The target is an NAD-dependent epimerase/dehydratase domain-containing protein from Gordonia.

Target sequence: MKIVVIGAGGAMGRRVADRLERRGAQVVRAHRATGVDAATSEGLTAAVDGADVVIDCLNVAAATEAKAVAFFEQTAANIADAAKAAGARVVLLSISNASDPAVNAKMGYYKGKARQEQVYREKLGEQLTIVHTTQWFELALTMSEQFALGPLAMMPHMVTAPLAADDGADVIVDVALGASFAGAASIQVRGPERMDLLDVARQARKALGRKGKVFSLRFGGPGLTDGSLIPDPADVITSTTVKRWLATL

Starting binder sequence: SLKEEVKELYERIAKRIKEEGEDDLLEDLAKLYKYPEKYWKDLGFNDEEIEENLLKFLEVFERFVDTFFG

The two are predicted to dock like this:
């Protein structure tokens, strides 16, 4: 089985690609460093040719709303066209409830993901499965470091059911191999505990021995704090608690 | 002066946040600017470092604002 992982250099894409190789799949790791640019289509048709499954794990860092929407729209269109021409199934990594206006009102990145999902749905029918995950524990640490000055960091409040990226990767791999959720259009994945992602960041920084504080910022609208980030119902509740994840740091 | 630089930067950032209608974020920024002994000492900065670190923090805050409102 040939499986193409797009965005394989990123946090989730790498985890997914590694797991697929250990499971014996023929994996093509498609990212800019390997000559594949989904935004321009460079190398994309060649990478996808003969593939049974294409997994889209693309991310765009720190983009304005306009740039995020344009990136996700263009890459989704290009990947969908290439996958359709190859007769491949597509598994998209997306974010739980990103298409809900209550969630994305002030979150340009989530509007980009919503547009990504729309483009895929318009171009692919039963070939598409979207794996919606809640925010990852690893994202909390990354966000806290993005806007930091030494011991001082700042983050918004985000009440979610965060999950370990490894657990998210397990679900994506099972979907891609056809081991679970055959024929599903969408799979909602959440972590085991409702909590503020800001508190995950604080605990992770403490576990890593980092001095200083994380300032809380009230940003992004009420949908980030009223539970709207958490899918209900969820198809999967992952098992790794924040306590277990912190022990791995 | 350093105090004047900090004030000018704070006012520039506050104006941009206000124009975006983010009143809660504006209040958060104001707390950090107006109450240095309450917020900055708890974050590990001594009195001699507060103005320098406040300027640097406001520069980071401006990058946050530029990212989400630019």
């Amino acid at each position: 089985m040939k499986i193409v992982v797009i965005g394989a250099g990123g946090a989730m894409g790498r985890r997914v690609a590694d797991r697929l190789e250990r499971r014996g799949a023929q994996v093509v790791r498609a990212h800019r460093a390997t000559g594949v640019d989904a935004a321009t289509s460079e190398g994309l048709t060649a990478a996808v040719d003969g593939a049974d499954v294409v997994i889209d794990c693309l991310n765009v860092a720190a983009a304005t709303e306009a740039k995020a929407v344009a990136f996700f729209e263009q890459t989704a269109a290009n990947i969908a066209d290439a996958a359709k021409a190859a007769g491949a199934r597509v598994v998209l990594l997306s974010i739980s409830n990103a298409s809900d206006p209550a969630v994305n009102a002030k979150m340009g990145y989530y509007k980009g993901k919503a547009r990504q999902e729309q483009v895929y749905r318009e171009k692919l029918g039963e070939q598409l499965t979207i794996v919606h995950t809640t925010q990852w524990f690893e994202l909390a640490l990354t966000m806290s470091e993005q806007f930091a000055l030494g011991p001082l960091a700042m983050m918004p409040h985000m009440v979610t059911a965060p999950l370990a990226a490894d657990d998210g990767a397990d679900v994506i791999v099972d979907v891609a191999l056809g081991a679970s959720f055959a024929g599903a259009a969408s799979i909602q994945v959440r972590g085991p505990e409702r909590m503020d992602l800001l508190d995950v960041a604080r605990q992770a920084r403490k576990a890593l021995g980092r001095k200083g504080k994380v300032f809380s910022l009230r940003f992004g609208g009420p949908g980030l704090t009223d539970g709207s980030l958490i899918p209900d119902p969820a198809d999967v509740i992952t098992s790794t608690t924040v306590k277990r994840w912190l022990a791995t740091l | 002066s350093l105090k004047e630089e900090v004030k000018e930067l704070y006012e520039r950032i506050a104006k941009r946040i206000k124009e975006e209608g983010e009143d809660d974020l504006l209040e958060d920024l104001a707390k950090l600017y107006k109450y240095p002994e309450k917020y900055w000492k708890d974050l590990g900065f001594n009195d001699e470092e507060i103005e320098e670190n406040l300027l640097k923090f406001l520069e980071v805050f401006e990058r946050f604002v530029d990212t989400f409102f630019g």

All structures and binding outcomes here are computational predictions, and none has been measured.

## Mutant 1: R63L

Binder Arg63, in helix 4, only grazes target Phe147. Leucine leaves computed binding about the same. It packs against Phe147, but this extra nonpolar contact apparently adds little, and the starting sequence remains the working design.

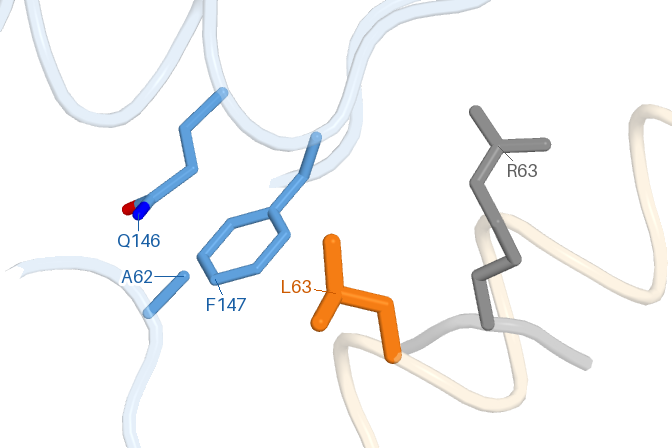
R63L near target Gln146 and Phe147, with the old side chain gray, the new one orange and target residues blue. Here and below, any dashes link polar atoms that lie close in one sampled model; a bond that most other predictions lack is treated as absent in the text.

## Mutant 2: E22W+L43F

Both positions lie in binder loops. Glu22 forms a salt bridge with target Lys106 and touches Phe219, while Leu43 rests on target Leu152 and Lys213. The pair makes no appreciable difference to predicted binding and is set aside. Trp22 lies against target Lys106, Phe219 and Gly220, and Phe43 keeps leucine's partners. Added packing may offset the loss of salt bridges from binder positions 22 and 24.

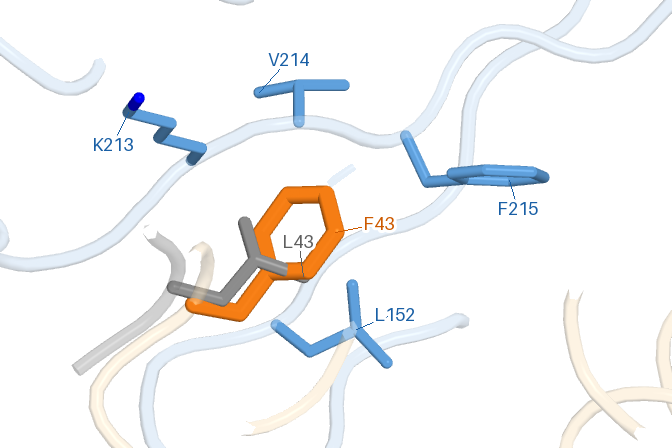
L43F beside target Leu152, Lys213 and Phe215.

## Mutant 3: F64G

Binder Phe64, in helix 4, sits against target Phe147, Leu217 and Phe219. Glycine is predicted to impair binding and is not kept. The mutant has no reliable modelled placement, but removing the ring probably leaves a hydrophobic gap, and glycine also tends to destabilize helices.

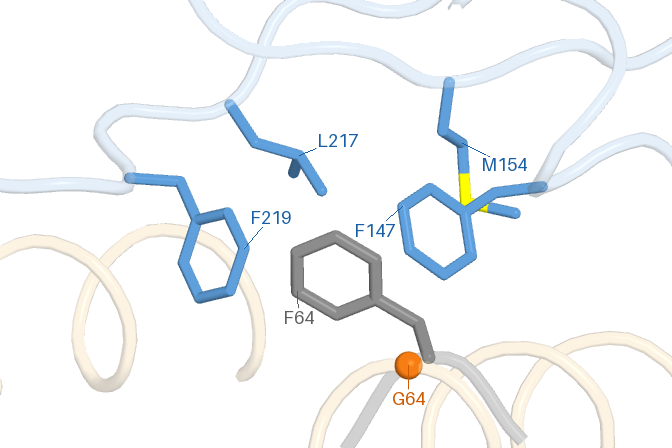
F64G among target Phe147, Met154, Leu217 and Phe219.

## Mutant 4: L25T+R63W

Binder Leu25, in helix 2, touches target Leu217 and shares a backbone hydrogen bond with Arg218. Binder Arg63 brushes target Phe147. Computed binding goes down sharply, leaving the working design unchanged. How this mutant would dock is uncertain. Threonine may cover Leu217 poorly, or tryptophan may crowd the interface; the two effects cannot be separated.

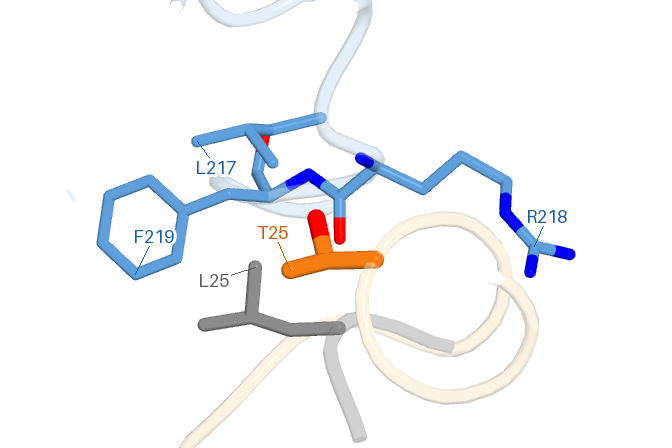
L25T superimposed on the earlier complex, near target Leu217, Arg218 and Phe219.

## Mutant 5: F64S+F69Y

Binder Phe64 meets target Phe147, Leu217 and Phe219, and binder Phe69, further along helix 4, also touches Phe219. This mutant is expected to be a weaker binder and is dropped. No dependable complex emerges. Small, polar serine plausibly leaves a gap as glycine would, though Tyr69 may contribute.

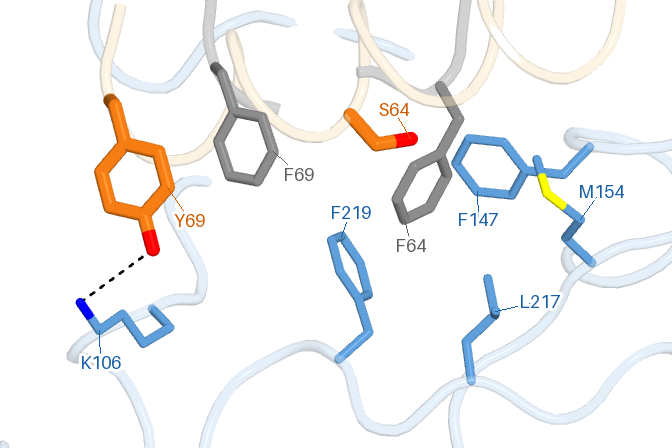
F64S+F69Y with target Lys106, Phe147, Leu217 and Phe219.

## Mutant 6: F61Y

Binder Phe61, in helix 4, lies against target Met154 and Leu217. Adding a hydroxyl is computed to be unfavorable, so phenylalanine stays. The binding arrangement is unresolved, but a hydroxyl in these nonpolar surroundings could lose contact with water without gaining a hydrogen-bond partner.

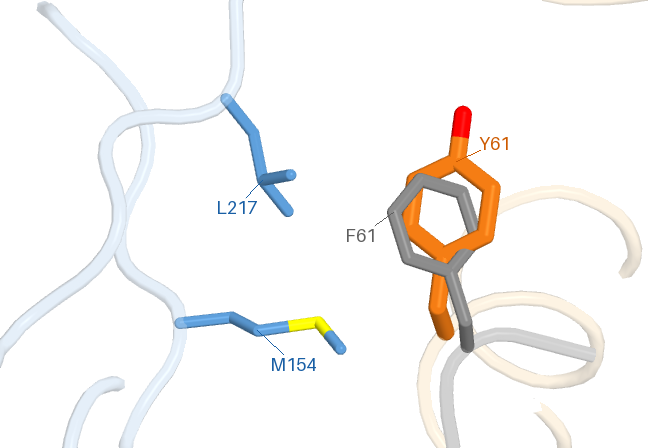
F61Y beside target Met154 and Leu217.

## Mutant 7: F64Y

Tyrosine replaces the binder ring that contacts target Phe147, Leu217 and Phe219. Computed binding goes down, and the mutation is discarded. With no trustworthy structure, the reason is tentative: an aromatic ring alone seems insufficient, and the site probably needs phenylalanine's size and nonpolar character together.

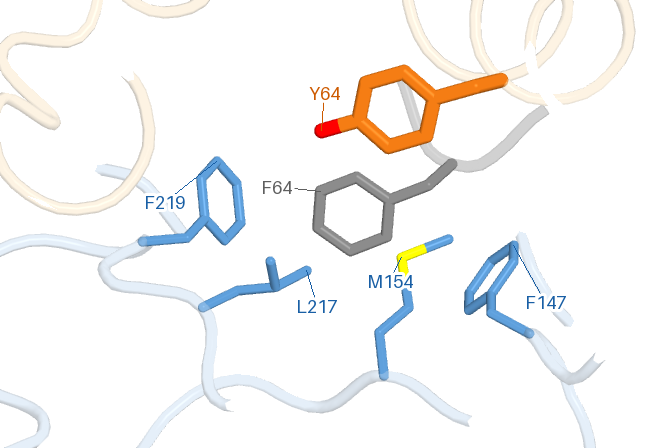
F64Y superimposed on the earlier complex, among target Phe147, Met154, Leu217 and Phe219.

## Mutant 8: V60P+F64D

In binder helix 4, Val60 touches target Phe147 and Met154, and Phe64, a turn away, touches Phe147, Leu217 and Phe219. The pair is predicted to impair binding severely and is not retained. The model cannot place it with confidence. Proline disrupts helical hydrogen bonding, and aspartate would put a charge in a hydrophobic patch, so either could be responsible.

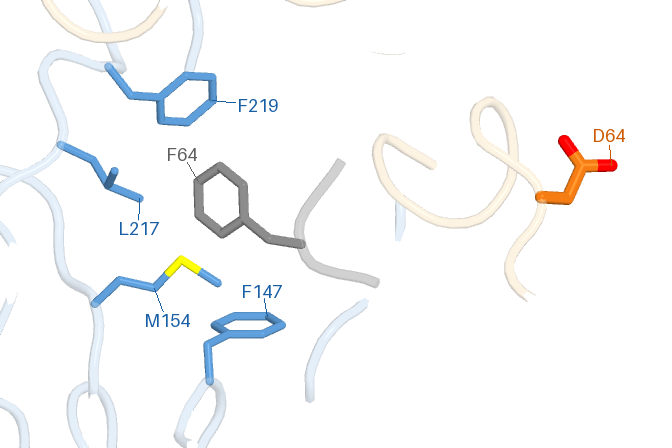
F64D superimposed on the earlier complex, facing target Phe147, Met154, Leu217 and Phe219.

## Mutant 9: D24L+F69I

Binder Asp24, in helix 2, engages target Arg218 through packing, a salt bridge and a backbone hydrogen bond. Binder Phe69 rests on target Phe219. Computed binding goes up substantially, and this mutant becomes the working design.

Leu24 gives up the salt bridge but keeps the other interactions, while Ile69 only skims Phe219. Elsewhere, binder Tyr35 reaches target Phe215, and binder Tyr39 reaches Pro151 and Leu152. Leucine may suit the nonpolar stem of Arg218 and favors helices more than aspartate does. The contacts do not fully explain so large a gain, however, and neither mutation can be credited alone.

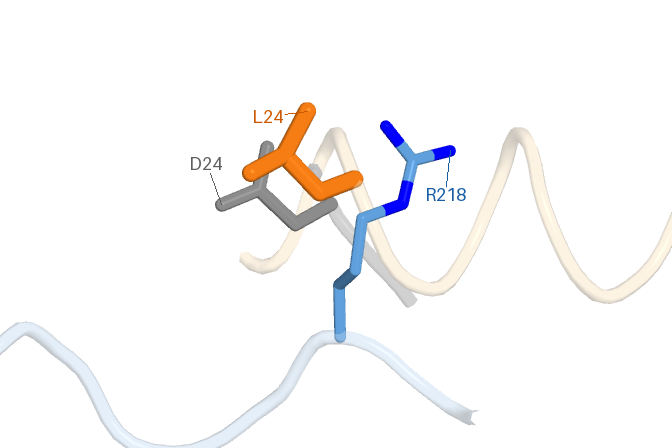
D24L against target Arg218.

## Mutant 10: F64I+T67Y

In the working design, binder Phe64 contacts target Phe147, Met154, Pro156 and Leu217, and binder Thr67 touches Phe147. The mutant is expected to be a much weaker binder and goes no further. Ile64 loses Pro156, Tyr67 stays on Phe147, and binder Arg63 loses a hydrogen bond to the backbone of target Gln146. Isoleucine may fill the site poorly, or the bulky tyrosine may displace the helix.

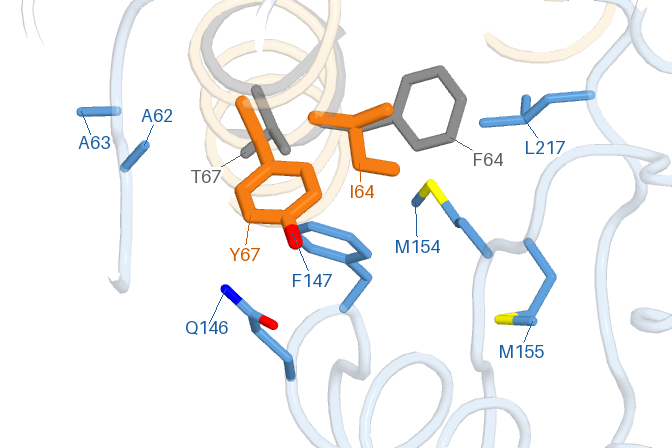
F64I+T67Y near target Gln146, Phe147, Met154 and Leu217.

## Mutant 11: D28N

Binder Asp28, in helix 2, touches target Leu217, forms a salt bridge with Arg218 and hydrogen bonds to its backbone. Predicted binding is essentially unchanged with asparagine, so aspartate stays. Asn28 retains only the Leu217 contact, and binder Glu27 also loses its salt bridge to Arg218. These polar links may be worth little, or new packing by binder Leu43 on target Pro151, Leu152 and Gly212 may compensate.

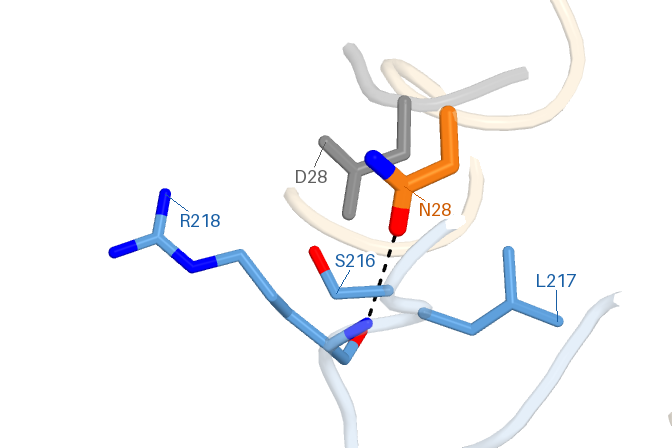
D28N beside target Ser216, Leu217 and Arg218.

## Mutant 12: W40F

Binder Trp40, in helix 3, lies on target Leu149 and Leu152. Phenylalanine is predicted to improve binding and joins D24L+F69I in the working design. Phe40 touches only Leu152, but binder Leu43 now reaches that residue too, and binder Asp28 and Tyr39 meet target Phe215, which Tyr35 leaves. The smaller ring may let its neighbors settle more snugly against the target's strands.

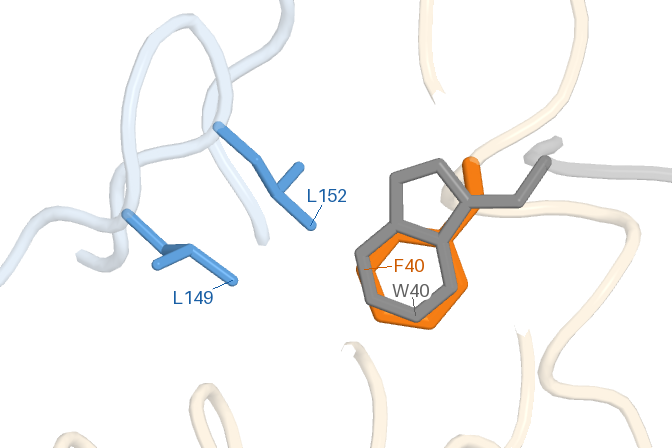
W40F near target Leu149 and Leu152, with the two binders superimposed.

## Mutant 13: P36V+T67M

Binder Pro36, in helix 3, has no consistent target contact, while binder Thr67 touches Phe147. The combination is computed to be unfavorable and is left out. Val36 brushes target Leu149 and Leu152, and Met67 keeps Phe147 and adds a backbone hydrogen bond with target Ala63. However, binder Phe40 loses Leu152, and Asp28 and Tyr39 lose Phe215. Replacing proline may shift helix 3, though methionine could also be at fault.

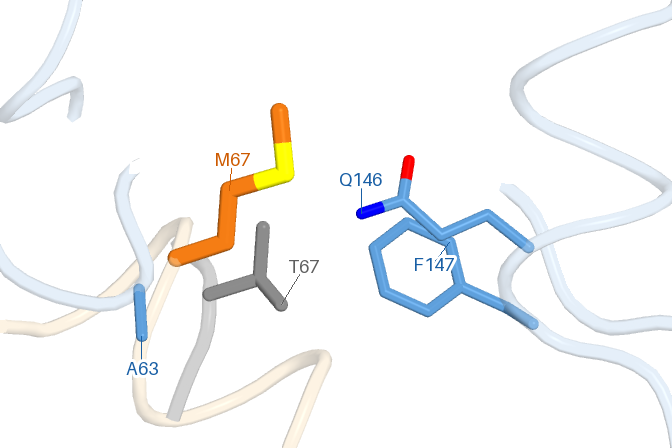
T67M near target Ala63, Gln146 and Phe147.

## Mutant 14: K31Y+L32I

In binder helix 2, Lys31 sits close to the similarly charged target Arg218, and Leu32 touches target Phe215. Computed binding holds roughly level, and the working design stands. Neither new residue makes a lasting target contact. Relief of charge repulsion may balance the lost packing, or both positions may matter little.

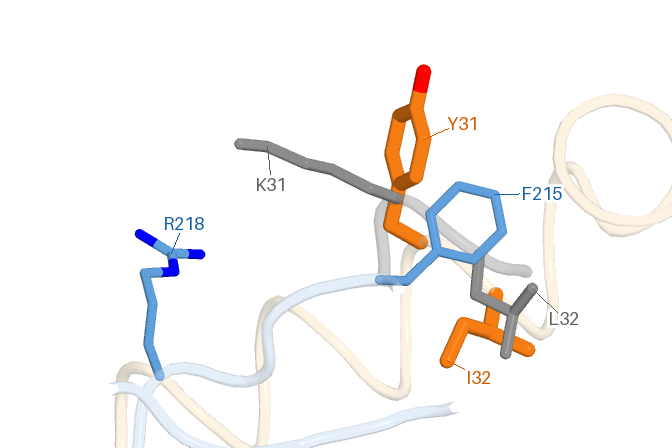
K31Y+L32I near target Phe215 and Arg218.

## Mutant 15: F61L+F64H

Binder Phe61 contacts target Met154 and Leu217, while binder Phe64 spans those residues as well as Phe147, Pro156 and Phe219. The mutant is expected to be a far weaker binder and is not adopted. Leu61 keeps only Met154, and His64 only Phe147. A shorter side chain beside a smaller, more polar ring probably leaves the hydrophobic patch poorly covered, though their separate costs are unknown.

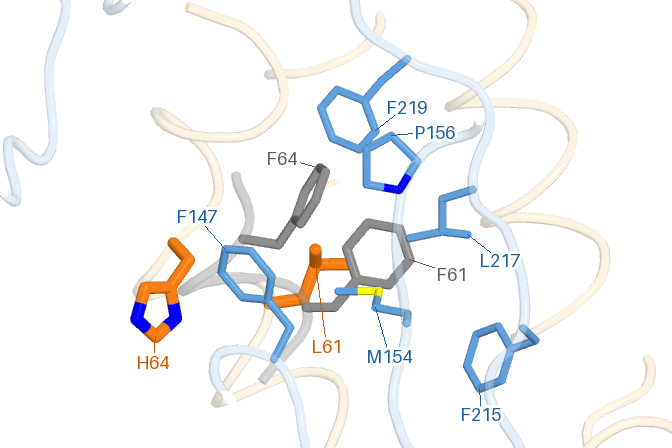
F61L+F64H with target Phe147, Met154, Pro156, Leu217 and Phe219.

## What this target wants

The best design carries D24L+F69I+W40F. It has a confidently modelled interface and is predicted to bind far more strongly than the starting binder.

Final sequence: SLKEEVKELYERIAKRIKEEGEDLLLEDLAKLYKYPEKYFKDLGFNDEEIEENLLKFLEVFERFVDTFIG

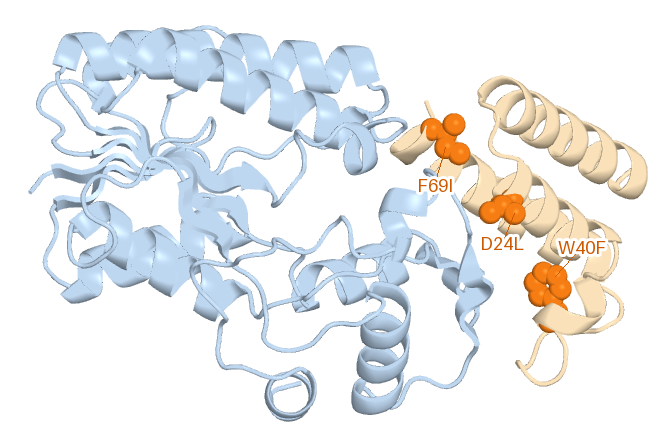
The final complex, with the target pale blue, the binder pale orange and side chains that differ from the start as orange spheres.

The predictions favor a hydrophobic face on binder helix 4, formed by Phe57, Val60, Phe61, Phe64 and Phe68, covering target Phe147, Met154, Leu217 and Phe219. The evidence is strongest for phenylalanine at 61 and 64: tyrosine at either lowers computed binding, as did every mutant that changed position 64.

Around target Arg218, the predictions favor Leu24, tested only together with Ile69, and retain Leu25 with its backbone hydrogen bond. The salt bridges from binder positions 24 and 28 appear dispensable. Near target Leu152, phenylalanine is preferred to tryptophan at binder position 40.

Binder positions 22, 31, 32, 43 and 63 tolerated certain substitutions without a predicted gain. The predictions argue against small, polar or charged residues in the central hydrophobic patch. They also suggest caution with proline in helix 4, larger residues at 67, and replacing Leu25 or Pro36, although these changes were tested only in pairs.